Scientist: The target is basic phospholipase A2 BP-II from Protobothrops flavoviridis: SLVQLWKMIFQETGKEAAKNYGLYGCNCGVGRRGKPKDATDSCCYVHKCCYKKVTGCNPKMDSYSYSWKNKAIVCGEKNPPCLKQVCECDKAVAICLRENLGTYNKKYTIYPKPFCKKADTC

The starting nanobody, numbered sequentially along its chain, is: EVQLLESGGGEVQPGGSLRLSCAASGFPISLYLMSWYRQAPGKQREWVSYIGLFDLTNYAESVKGRFTISRDNAKNTLYLQMSSLRAEDTAVYYCAKDDDDNDDYETEDDAYVWGQGTLVTVKP

Colleague: All structures and binding outcomes here are computed predictions, not measurements.

Scientist: What does L33I/G52A/D100S do to the binder?

Colleague: Computed binding falls sharply, so the starting design remains the reference. There, binder L33 rests against target V30 and K113, while binder G52 skims target L23 and V30. Binder D100 forms a salt bridge with target K60, which serine cannot do. The variant has no reliable pose, so the damage cannot be traced to one mutation.

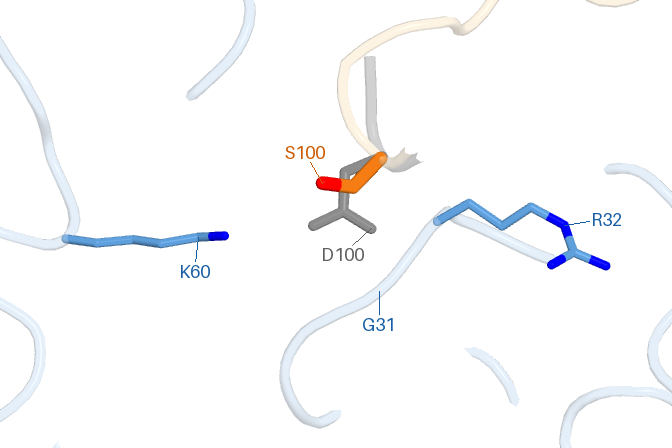
Binder D100S is shown with the old side chain gray, the new one orange, and target G31, R32 and K60 blue. Here and below, any dashes link polar atoms that lie close in one sampled model; some don't hold up in repeat predictions, and the text doesn't count them.

Scientist: How about Y50M/T107D/E108Y/D110E?

Colleague: It is predicted to bind more tightly and becomes the reference. Binder M50 loses tyrosine's hydrogen bond to the target Y111 backbone but lies against target I110, P112 and K113. Binder Y108 trades a salt bridge to target R32 for backbone-mediated hydrogen bonds with it and packing against target R32, K113 and P114. Binder positions 107 and 110 make no lasting contact before or after. The broader packing at 108 may help, but it is not isolated here.

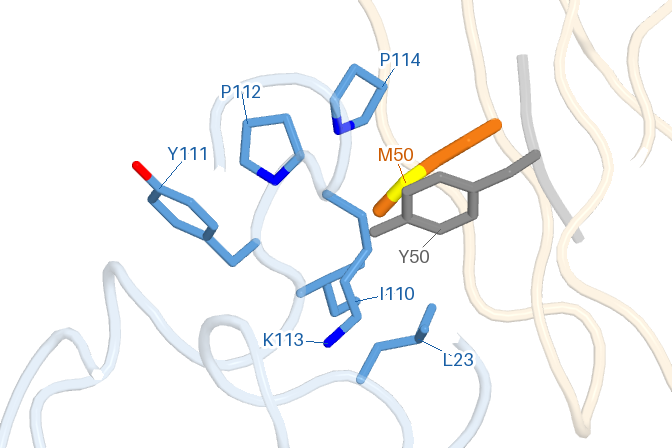
Binder Y50M is shown with target L23 and I110 through P114.

Scientist: What happens with M50Q/D99W/Y108W?

Colleague: Computed binding goes down, and the reference stays. Binder Q50 swaps methionine's packing for a hydrogen bond to the target K113 backbone. Both tryptophans lean on target R32, but W108 lacks the hydrogen bonds and wider packing of Y108. Binder D103 also loses its salt bridges to target R33 and K52. The losses apparently outweigh the gains.

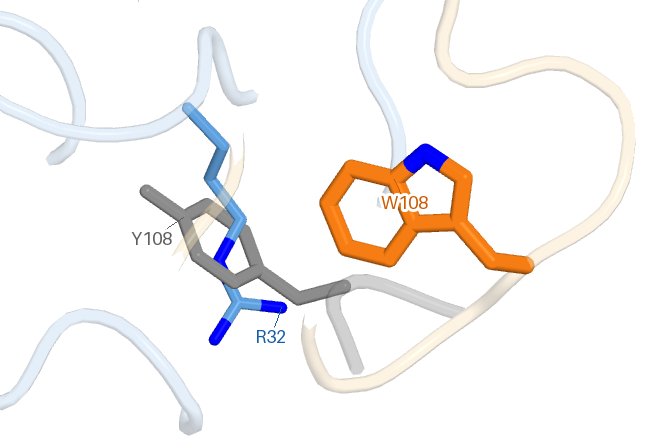
Binder Y108W is shown near target R32, with the old binder laid onto the new pose.

Scientist: And F54L/L56V/Y108I/A111D?

Colleague: This is predicted to impair binding severely and is dropped. In the reference, binder F54 contacts target W6 and A18, binder L56 contacts target G22, L23 and I110, and binder Y108 and A111 both meet target R32. Shrinking three packing residues could loosen the fit, though there is no dependable pose to check.

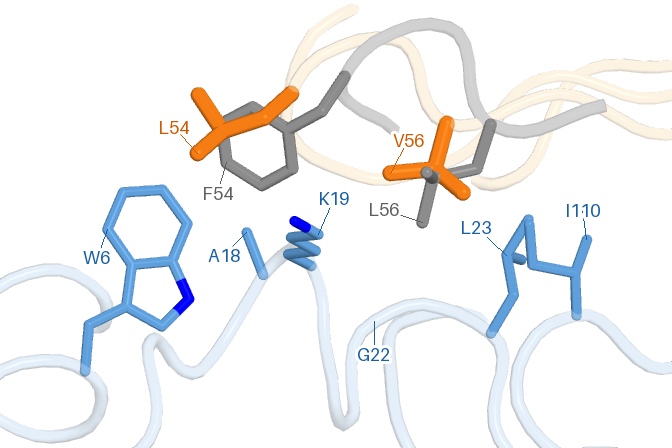
Binder F54L/L56V is shown with target W6, A18, K19, G22, L23 and I110.

Scientist: What does M50Y do alone?

Colleague: Restoring tyrosine is predicted to impair binding, so M50 stays. The ring regains contact with target L23, Y111 and P114, along with the backbone hydrogen bond. However, binder L56 loses target G22, and binder E106 loses its salt bridge to target K118. Flexible methionine may let the rest of the interface settle better. More contacts at one position need not improve the whole.

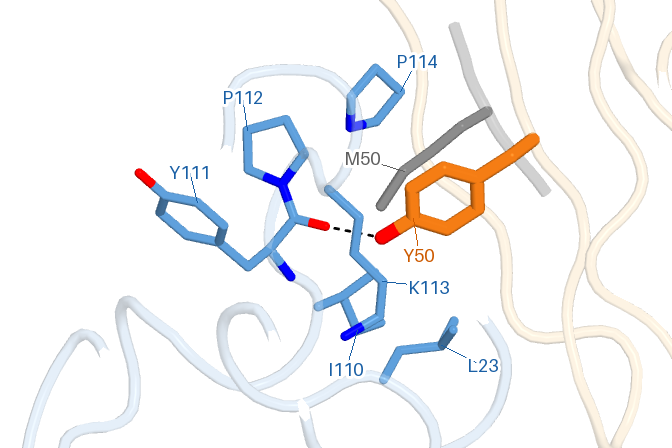
Binder M50Y is shown beside target L23 and I110 through P114.

Scientist: How does L31M fare?

Colleague: Computed binding is essentially unchanged, and the reference keeps L31. Either side chain only grazes target V30, so this exchange of nonpolar residues probably has little to act on.

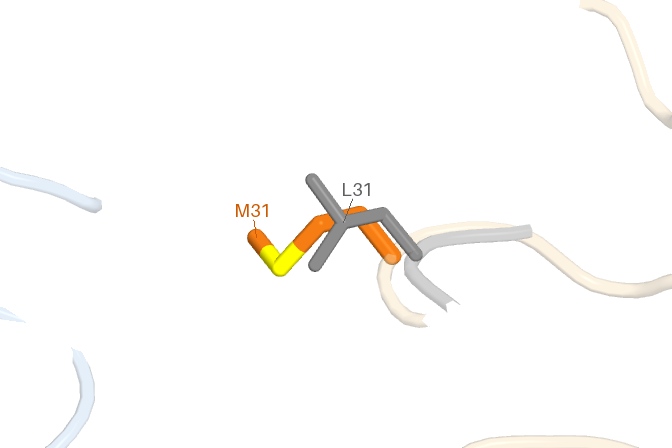
Binder L31M is shown with no target residue close enough to draw.

Scientist: What about L56D/T57A/D100E?

Colleague: Computed binding goes up, making this the reference. Binder D100 has only marginal contacts in the preceding reference, whereas E100 hydrogen-bonds to the target G31 backbone and forms a salt bridge with target K60. Binder D56 keeps contact with target L23 and I110, and binder F54 takes over target G22. Binder position 57 stays peripheral. Glutamate's extra reach is a plausible cause, but the three mutations share the result.

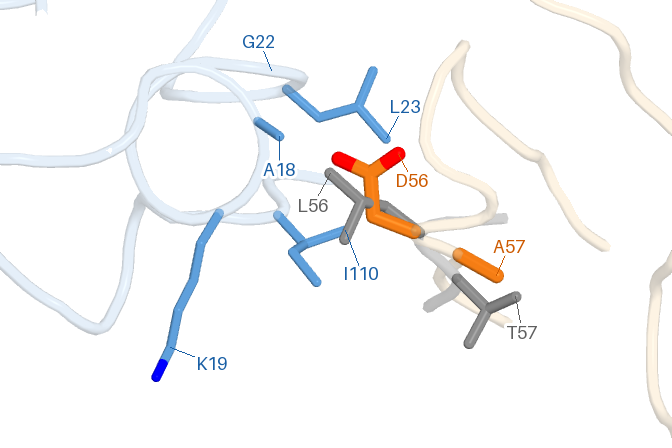
Binder L56D/T57A is shown with target A18, K19, G22, L23 and I110.

Scientist: What comes of D99F?

Colleague: The variant is predicted to bind far more weakly and is set aside. Both side chains merely brush target R32, but binder L33 loses its packing with target G31, and binder E100 its hydrogen bond to that residue. Aspartate may support the loop's shape or complement the nearby positive charge. Its direct contacts do not explain so large a drop.

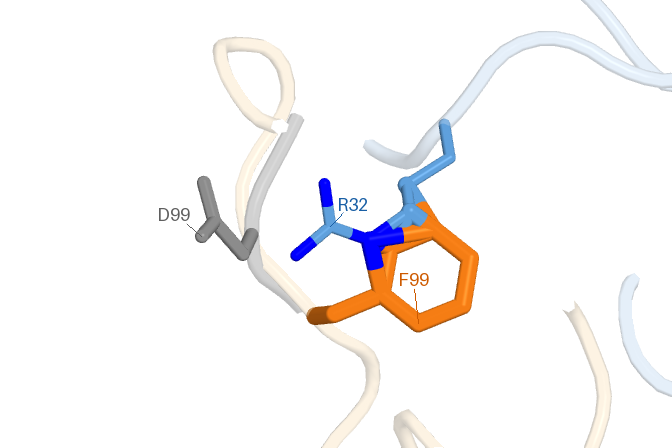
Binder D99F is shown beside target R32.

Scientist: And L33W?

Colleague: Computed binding drops steeply, so L33 stays. That leucine fits against target V30, G31 and K113, and with tryptophan the binder cannot be placed reliably. The large ring system probably needs more room than the site offers.

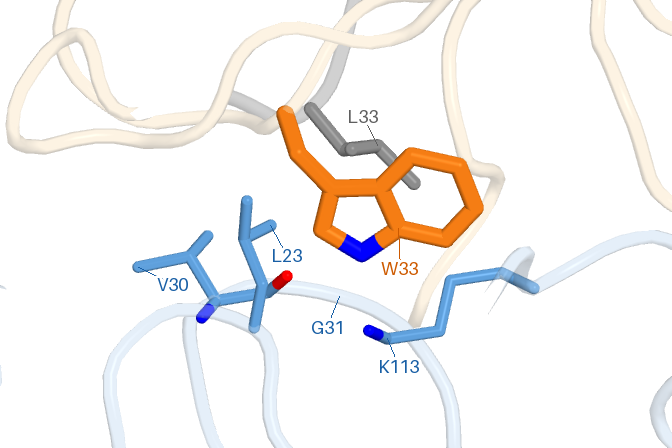
Binder L33W is shown with target L23, V30, G31 and K113.

Scientist: What is the result for A57W?

Colleague: It is predicted to impair binding, and the reference keeps alanine. Both residues sit at the fringe of target I110, so the contacts leave this loss unexplained.

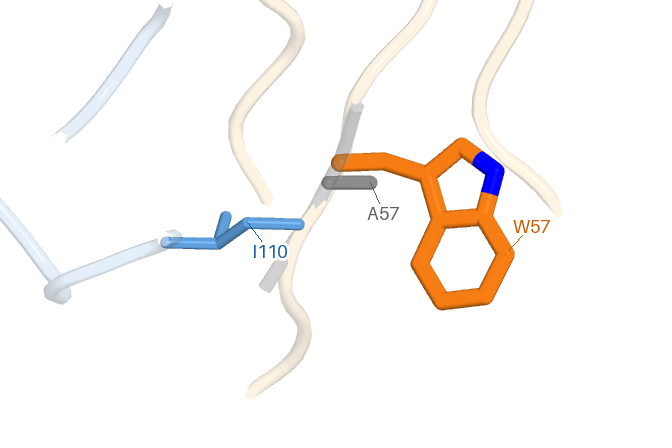
Binder A57W is shown near target I110.

Scientist: How does D98E/D99E/E106Q/Y112D compare?

Colleague: It is predicted to bind more weakly and is not kept. Binder D98 holds target R32 through packing, a salt bridge and a hydrogen bond to its backbone. E98 loses these, although binder E99 picks up a salt bridge and a backbone hydrogen bond there. Binder Q106 gives up the salt bridge to target K118, and binder D112 loses tyrosine's faint contacts. Shifting the arginine's partner apparently does not make up for the combined losses.

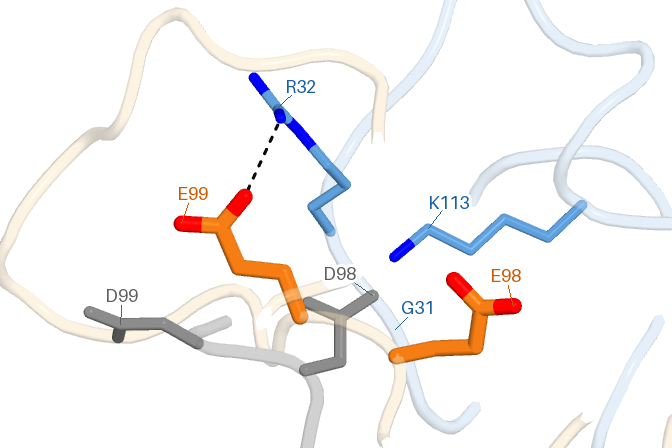
Binder D98E/D99E is shown with target G31, R32 and K113.

Scientist: What about L33E/F54W/D98F?

Colleague: Computed binding goes far down, leaving the reference in place. No trustworthy pose emerges, but each mutation could hurt. Binder E33 puts a charge where leucine meets target V30, binder W54 enlarges the ring beside target W6 and A18, and binder F98 cannot form the salt bridge to target R32.

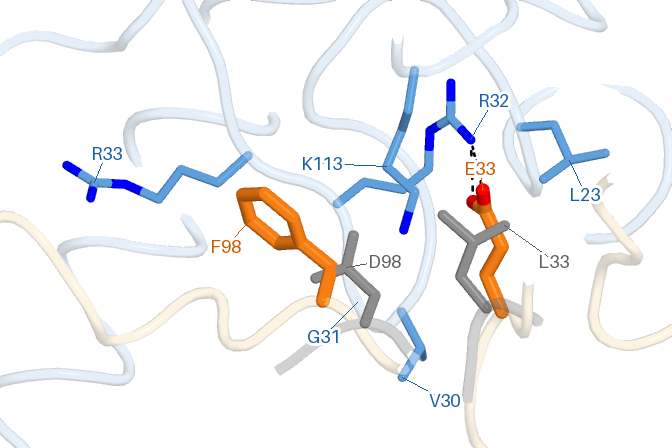
Binder L33E/D98F is shown with target L23, V30 through R33, and K113.

Scientist: What does A111H do?

Colleague: It is predicted to improve binding and joins the reference. Histidine actually has less contact with target R32 than alanine does. Elsewhere, the binder N102 backbone gains a hydrogen bond to that arginine, and binder D103 gains packing and a hydrogen bond to the backbone of target R33, while binder Y105 loses a hydrogen bond to target K118. The benefit seems indirect, perhaps through a rearranged CDR3 loop.

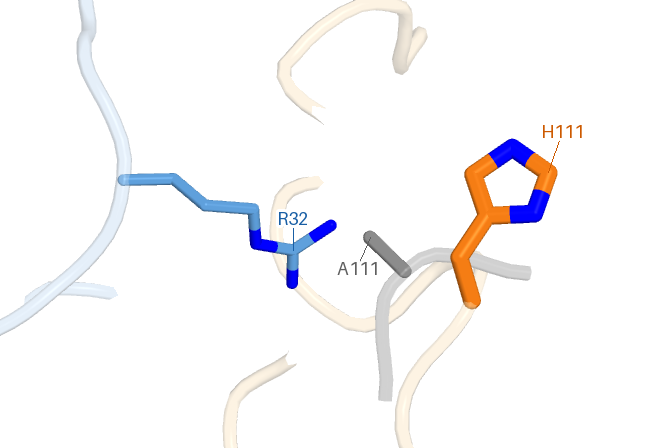
Binder A111H is shown beside target R32.

Scientist: And E100L/N102Q/E106L/Y108D?

Colleague: This variant is predicted to bind much more weakly, so the reference holds. The leucines cannot keep the salt bridges to target K60 and K118. Aspartate at binder 108 removes a ring lying against target R32, K113, P114 and C116. Binder N102 bonds through its backbone, so glutamine's effect is harder to guess. Without a credible pose, these explanations remain inferences.

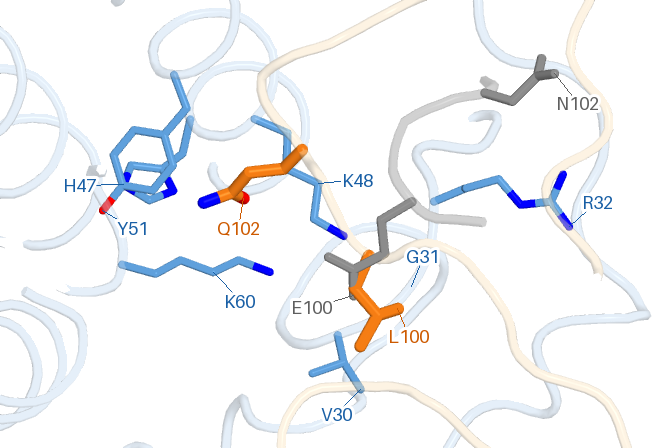
Binder E100L/N102Q is laid onto the earlier design's pose, among target residues including G31, R32 and K60.

Scientist: How does A57I/E100N/D104Q/Y108W fare?

Colleague: Computed binding falls a long way, and the mutations are discarded. Neutral amides replace binder E100 and D104, which pair with target K60 and K118. Tryptophan enlarges the closely packed binder position 108, and isoleucine adds bulk at binder 57 near target I110. Lost charge pairing may contribute, but the pose is too uncertain to tell.

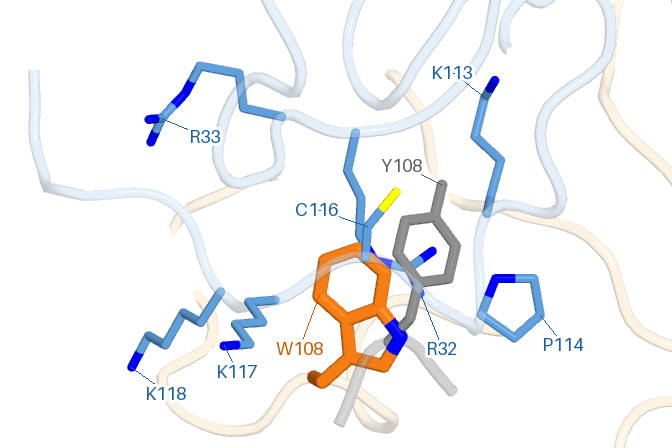
Binder Y108W is shown with target R32, R33, K113, P114 and C116 through K118.

Scientist: Which design is best overall?

Colleague: The one combining Y50M/T107D/E108Y/D110E, L56D/T57A/D100E and A111H. It has a confidently modelled interface and is predicted to bind far more tightly than the start. Its sequence is: EVQLLESGGGEVQPGGSLRLSCAASGFPISLYLMSWYRQAPGKQREWVSMIGLFDDANYAESVKGRFTISRDNAKNTLYLQMSSLRAEDTAVYYCAKDDEDNDDYEDYDEHYVWGQGTLVTVKP

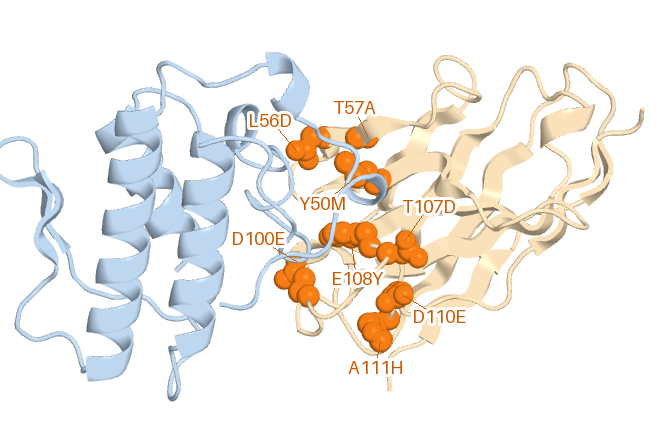
The final complex shows the target in pale blue and the binder in pale orange, with side chains that differ from the start as orange spheres.

Scientist: What does this target want from a binder?

Colleague: The predictions favor an acidic CDR3 facing the target's basic residues. Binder D98 pairs with target R32, binder E100 with target K60, binder D103 with target R33 and K52, and binder D104 and E106 with target K118. Binder Y105 and Y108 add aromatic packing around target R32 and the C-terminal stretch.

Alongside that, they favor nonpolar side chains of fitting size: binder L33 against target V30, binder F54 against target W6 and A18, and binder W47 and M50 around target P112. Single-mutation trials support leucine at binder 33, methionine at 50, aspartate at 99 and histidine at 111 over the alternatives compared.

They disfavor large aromatics at binder 33, 57 and 99, even where direct contact is faint. Removing the acidic partners or replacing Y108 also looks unfavorable, although that evidence comes only from combined mutations.